Designing a minibinder for a MarR family transcriptional regulator from Thermaceae

Target sequence: MDALRQELAQALWRLSEVAFADWTGQMTEMAQIHGLTLREINTLYELGVNESLKVSEVAARTGLSKAAASQMVERMVRQGLLERAENPANRREKQVRLSPQGRTITRQFDQAALEQIVKVLSRVPDEKIRPLLGAVNAVLEELETSPPGG

Starting binder, 66 residues: VRLSPRQLAARIRLYRRLAAEGSPMLDGITLEEFIADAATLFQNLFDRLFPAFSPRRRARYRRLRR

The site on this regulator is mostly helical. The binder's second helix lies against target Phe20, Trp23, Leu38, Asn42 and Tyr45, with salt bridges to target Arg39 and Asp110. Its first helix and the following loop run along target Glu17, Thr24, Thr28 and Ala31. All structures and outcomes here are computed from predictions of the interface, not measured. Residues belong to the binder unless marked as the target's.

1. What does F42K, in the second helix, do to the starting design? Result: The candidate scores above the start, and Lys42 is kept. Phe42 rests against target Phe20 and Trp23. Lysine gives up the tryptophan contact, still meets the phenylalanine and forms a salt bridge with target Glu17. Its long, positively tipped chain probably suits this border between aromatic and acidic surface.

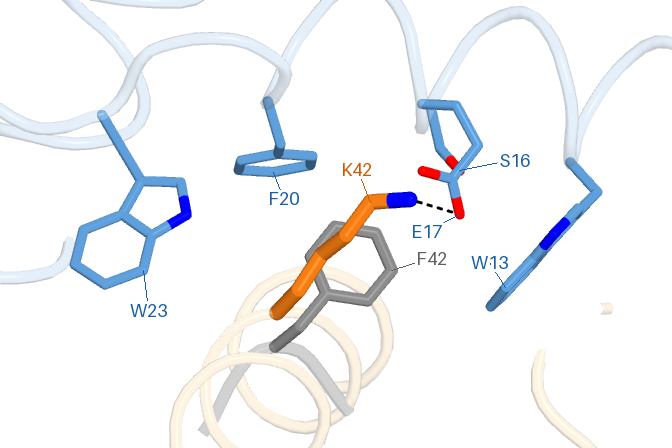
F42K, with the old side chain in gray, the new one in orange, and target residues including Glu17, Phe20 and Trp23 in blue. Throughout, dashed lines are the polar contacts of just the one model drawn; the text follows the consensus of the predictions, so the two can differ.

2. Does shortening a third-helix side chain with L64A matter? Result: It scores about level with the best design so far and is not kept. Neither leucine nor alanine makes steady contact with the target, which likely explains the indifference.

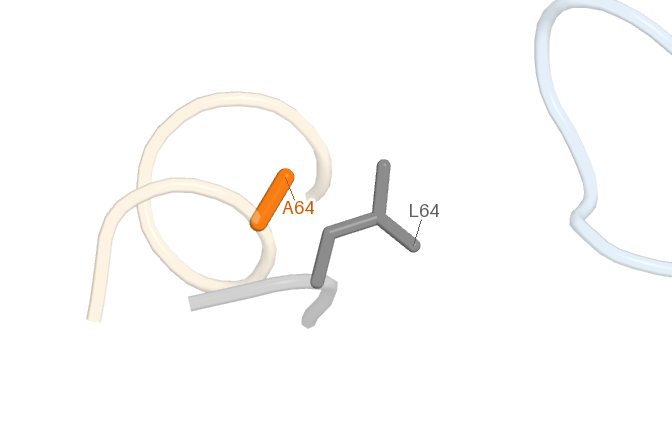
L64A, with the old binder overlaid on the new pose and no target residue near enough to draw.

3. How does R11V in the first helix fare with K42Q and L49A in the second? Result: Together they score above the best design so far, and all three carry forward. Position 11 trades a faint contact with target Trp23 for one with target Thr24. Gln42 loses the salt bridge, and Ala49 loses leucine's packing against target Phe20 and Leu114. Meanwhile the binder shifts: Gln7 hydrogen-bonds to the backbone of target Phe20, and Leu14 reaches target Thr28. The new pose may outweigh the local losses, but no single substitution can be credited.

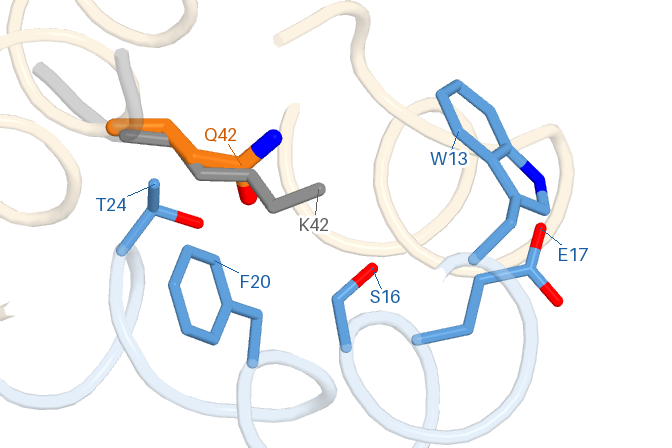
K42Q beside target Glu17, Phe20 and Thr24.

4. What follows from F34I and D37E, both in the second helix? Result: This candidate scores far below the best design so far and is dropped. Phe34 and Asp37 both lie against target Leu38, and Asp37 forms a salt bridge with target Arg39. The altered binder cannot be placed reliably, so its contacts are unknown. Losing the ring or lengthening the acid may spoil a close fit.

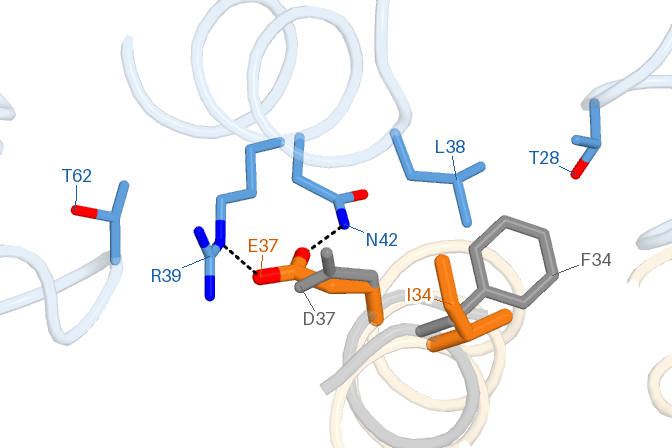
F34I and D37E with target Leu38, Arg39 and Asn42.

5. What if L14E puts an acid in the first helix while A49L restores leucine to the second? Result: The pair scores above the best design so far and is adopted. Where Leu14 simply leans on target Thr28, Glu14 hydrogen-bonds to it and also covers target Thr24 and Gly25. Leu49 meets target Ala113, replacing alanine's glancing contacts, and the pose shifts again. A carboxylate plausibly suits the threonine hydroxyl, though either substitution could be responsible.

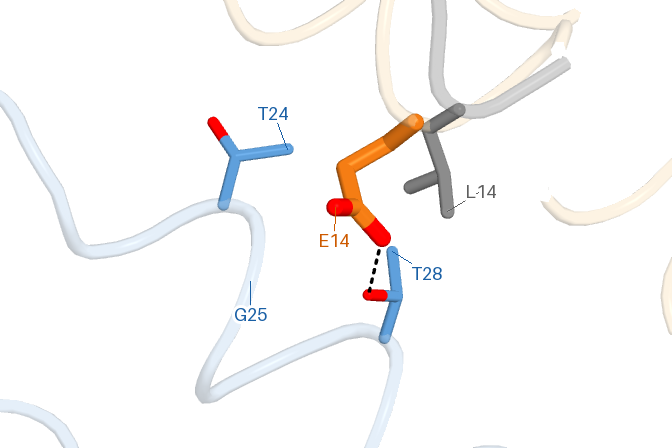
L14E next to target Thr24, Gly25 and Thr28.

6. How do the second-helix substitutions Q43E and L45M compare? Result: They score about the same as the best design so far, which stands. Position 43 has no lasting target contact either way. Met45 touches the same target residues as leucine, Trp23, Met27, Tyr45 and Ala113, suggesting that this hydrophobic pocket accepts both.

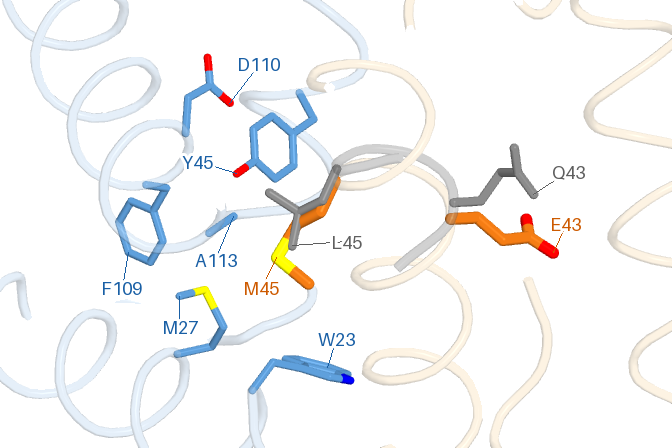
L45M and Q43E with target Trp23, Met27, Tyr45 and Ala113.

7. What comes of Q7T in the first helix plus F53L in the loop after the second? Result: The candidate scores on a par with the best design so far and is set aside. Thr7 settles against target Phe20, which Gln7 only grazes, while Leu53 loses phenylalanine's contact with target Leu140. In the shifted pose, Arg6 gains a salt bridge to target Asp22 and Gln42 loses its hydrogen bond to target Trp23. Gains and losses may cancel.

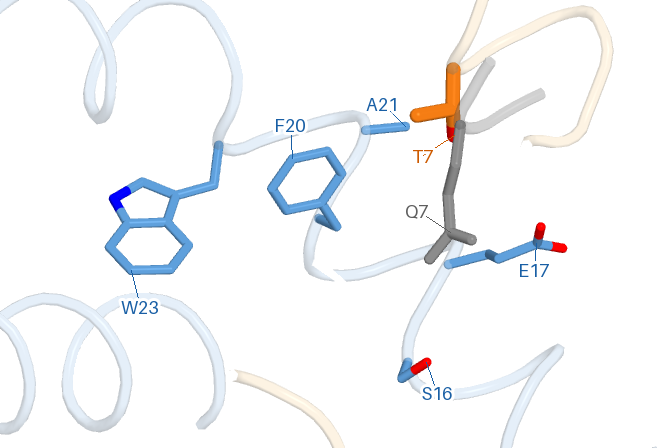
Q7T near target Glu17, Phe20 and Trp23.

8. What happens when R48Y and R58W put aromatic rings in the second and third helices? Result: They score roughly even with the best design so far, and both arginines stay. Tyr48 still touches target Asp110 but loses the salt bridge and the contact with target Tyr45. Trp58 lies against target Leu143 and Glu144, where arginine hardly reaches, perhaps compensating.

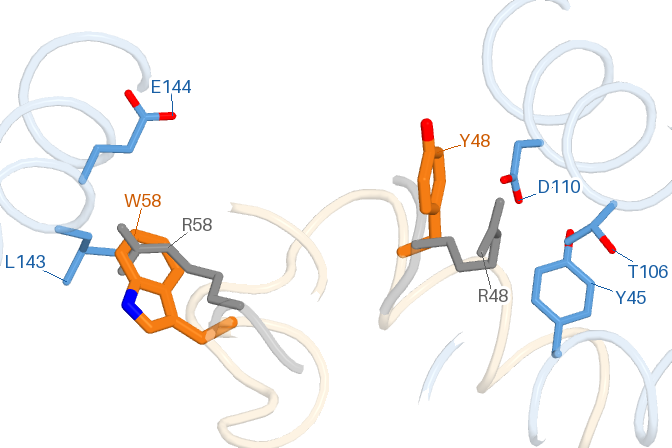
R48Y and R58W with target Tyr45, Asp110, Leu143 and Glu144.

9. Where do E33D and Q42K, both in the second helix, place the design? Result: It scores above the best design so far, and both are retained. Position 33 only brushes target Arg39 with either acid. Lys42 stays against target Trp23, exchanging glutamine's hydrogen bond there for the salt bridge to target Glu17. Arg17 and Glu21 gain hydrogen bonds to target Gln32, and Gln7 regains its bond to the target backbone. The first candidate makes lysine the likelier contributor, although it is not isolated here.

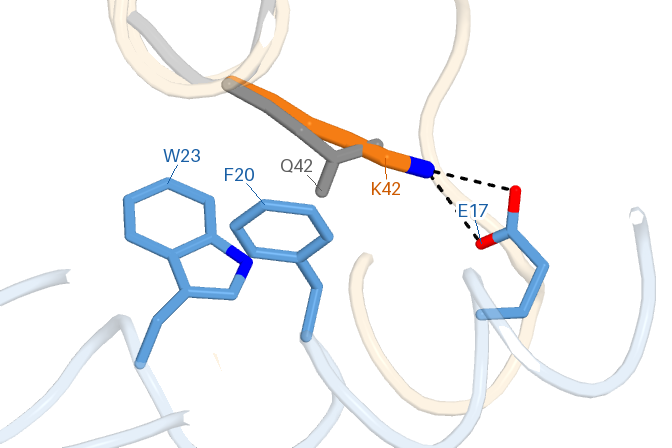
Q42K beside target Glu17, Phe20 and Trp23.

10. What is the effect of M25A, in the loop after the first helix? Result: Alanine scores below the best design so far, so methionine stays. Met25 nestles against target Ala31 and Gln32, whereas Ala25 only skims these and target Leu36 and Thr37. A methyl group seems too small for this spot, even though Asp33 gains a salt bridge to target Arg39.

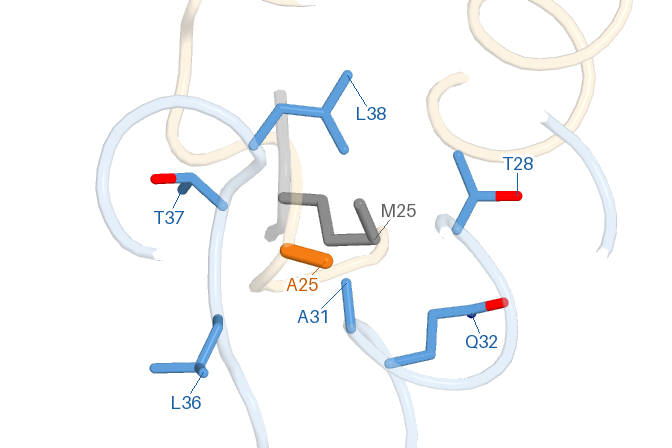
M25A among target Ala31, Gln32, Leu36 and Thr37.

11. How does K42I in the second helix do alongside R57V and R60T in the third? Result: The combination scores below the best design so far and is discarded. Ile42 cannot form the salt bridge to target Glu17 and makes only slight contact with target Phe20 and Trp23. Position 57 has no steady partner before or after, and Thr60 picks up target Val49. Losing lysine is a plausible cause, though the third candidate shows that such a loss can be offset.

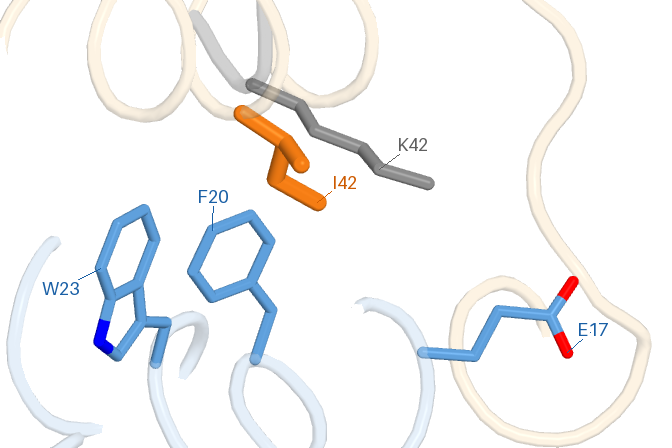
K42I with target Glu17, Phe20 and Trp23.

12. What about R17K in the first helix with A38L and L45V in the second? Result: Scoring below the best design so far, the three are left behind. Lys17 lacks arginine's hydrogen bond to target Gln32, and the bond from Glu21 also goes. The shorter Val45 keeps target Tyr45 and meets target Trp23 but loses target Met27 and Ala113. Binder Leu38 makes fuller contact with target Leu38 than alanine does, apparently without making up the difference.

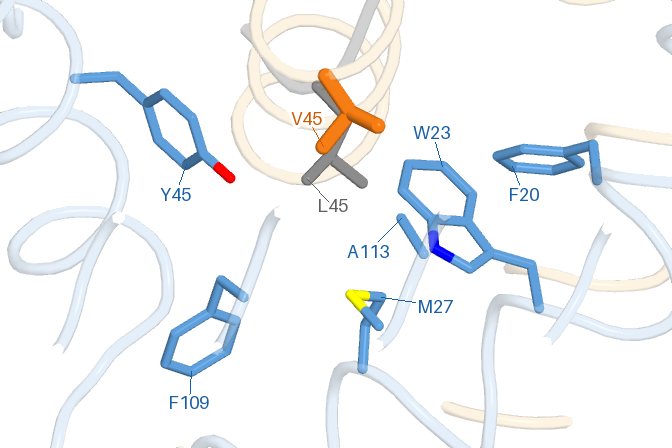
L45V surrounded by target Trp23, Met27, Tyr45 and Ala113.

13. How do Q7L in the first helix and T40R in the second turn out? Result: They score below the best design so far, and neither is kept. Leu7 touches target Glu17, but its side chain cannot hydrogen-bond to the backbone of target Phe20. Arg40 sits against target Asn42 as threonine does. Arg17 also loses its bond to target Gln32, so weaker polar pairing may be the cost, despite a new bond from Ser4 to target Glu17.

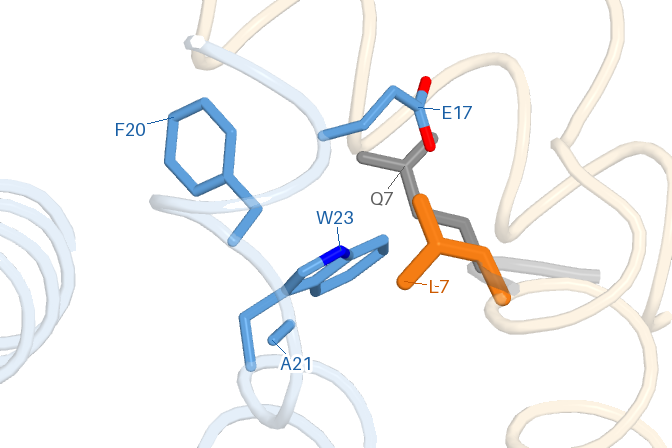
Q7L near target Glu17, Phe20 and Ala21.

14. Does R60H, in the third helix, make a difference? Result: Histidine scores much the same as arginine, and the best design so far is unchanged. Neither holds a steady target contact, consistent with a position at the margin of the interface.

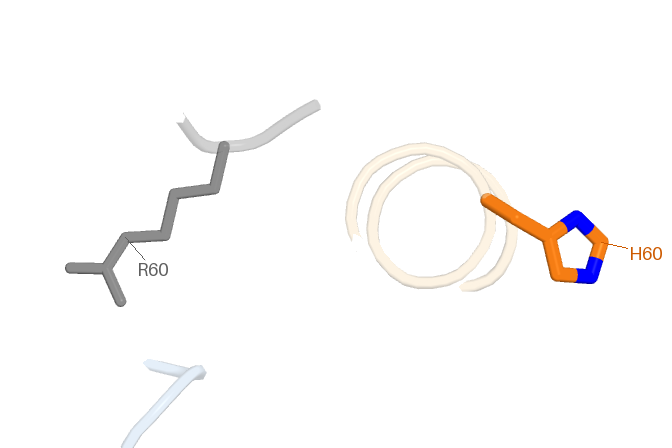
R60H, with the old binder superimposed on the new pose and no target residue close enough to show.

15. What do the smaller first-helix residues of A10G and R17S bring? Result: The candidate scores below the best design so far and goes no further. Position 10 just grazes target Thr24 in both forms. Ser17 makes no steady contact, and target Gln32 loses its hydrogen bonds from positions 17 and 21. That loss may be responsible, as may glycine's tendency to loosen a helix.

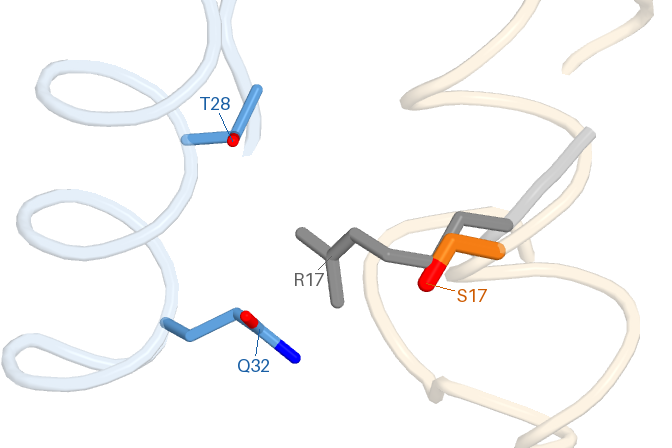
R17S with target Thr28 and Gln32.

16. What if the loop substitution M25P accompanies T40R in the second helix? Result: This pairing scores below the best design so far and is not adopted. Pro25 keeps methionine's contact with target Gln32 but loses target Ala31. Arg40 stays on target Asn42 and adds a hydrogen bond to the backbone of target Arg61. Elsewhere, Gln7 loses its hydrogen bond and Leu45 leaves target Met27. Proline may constrain the loop unfavorably, but arginine could share the blame.

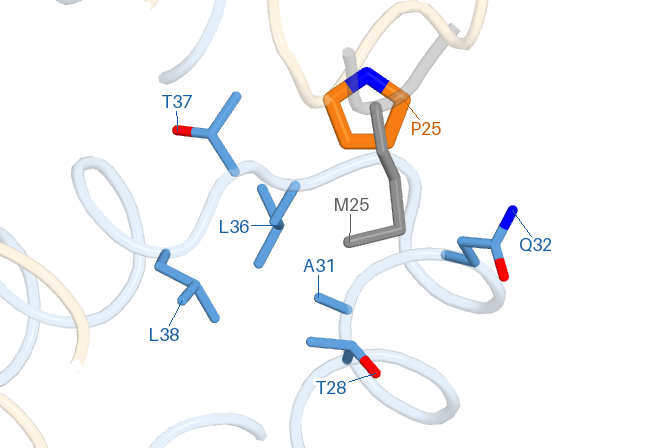
M25P beside target Ala31, Gln32 and Leu38.

17. How does R2L, near the binder's N terminus, combine with M25L in the loop? Result: The two leucines score below the best design so far and are not retained. Position 2 has no steady target contact with either residue. Leu25 keeps target Ala31 and Gln32 and adds target Gly35 and Leu36, so the contacts do not explain the drop.

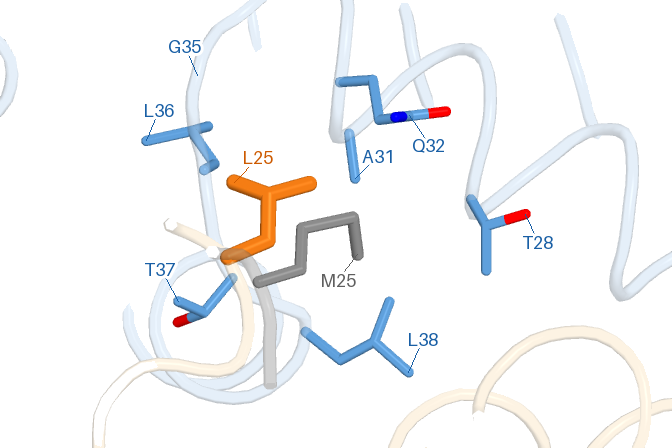
M25L among target Ala31, Gln32, Gly35 and Leu36.

The best design overall is candidate 9, which differs from the start by R11V, L14E, E33D and F42K. It scores far above the start, and its interface is predicted with confidence.

Final sequence: VRLSPRQLAAVIREYRRLAAEGSPMLDGITLEDFIADAATLKQNLFDRLFPAFSPRRRARYRRLRR

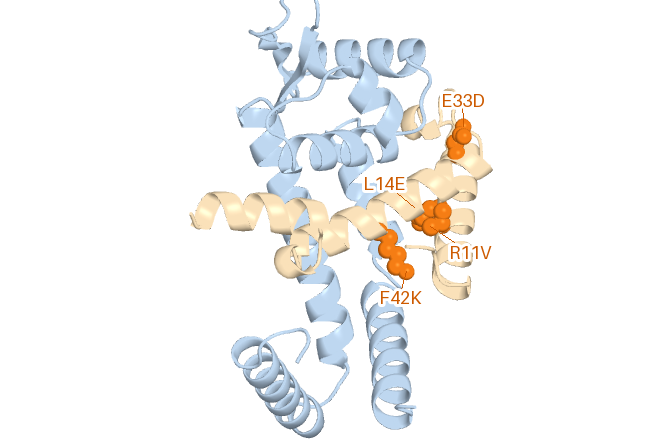
The final complex, with the target in pale blue, the binder in pale orange and side chains that differ from the start as orange spheres.

The predictions favor a second helix with a hydrophobic center and polar edges. Leu41, Leu45 and Leu49 cover target Phe20, Trp23, Met27, Tyr45 and Ala113, and methionine appears acceptable at 45. Around them, Phe34 meets target Leu38, Asn44 hydrogen-bonds to target Asn42, and Asp37, Lys42 and Arg48 pair with target Arg39, Glu17 and Asp110, respectively. Lysine over phenylalanine at 42 is the one gain shown by a lone substitution, while the charge at 48 may be replaceable.

Along the first helix, the predictions favor hydrogen-bonding side chains: Gln7 for the backbone of target Phe20, Glu14 for target Thr28, and Arg17 and Glu21 for target Gln32. In the loop, they prefer methionine at 25 and disfavor alanine. The other cautions rest on combined substitutions: above all, avoid F34I with D37E, and be wary of leucine at 7, glycine at 10, lysine or serine at 17, proline or leucine at 25, arginine at 40, isoleucine at 42 and valine at 45.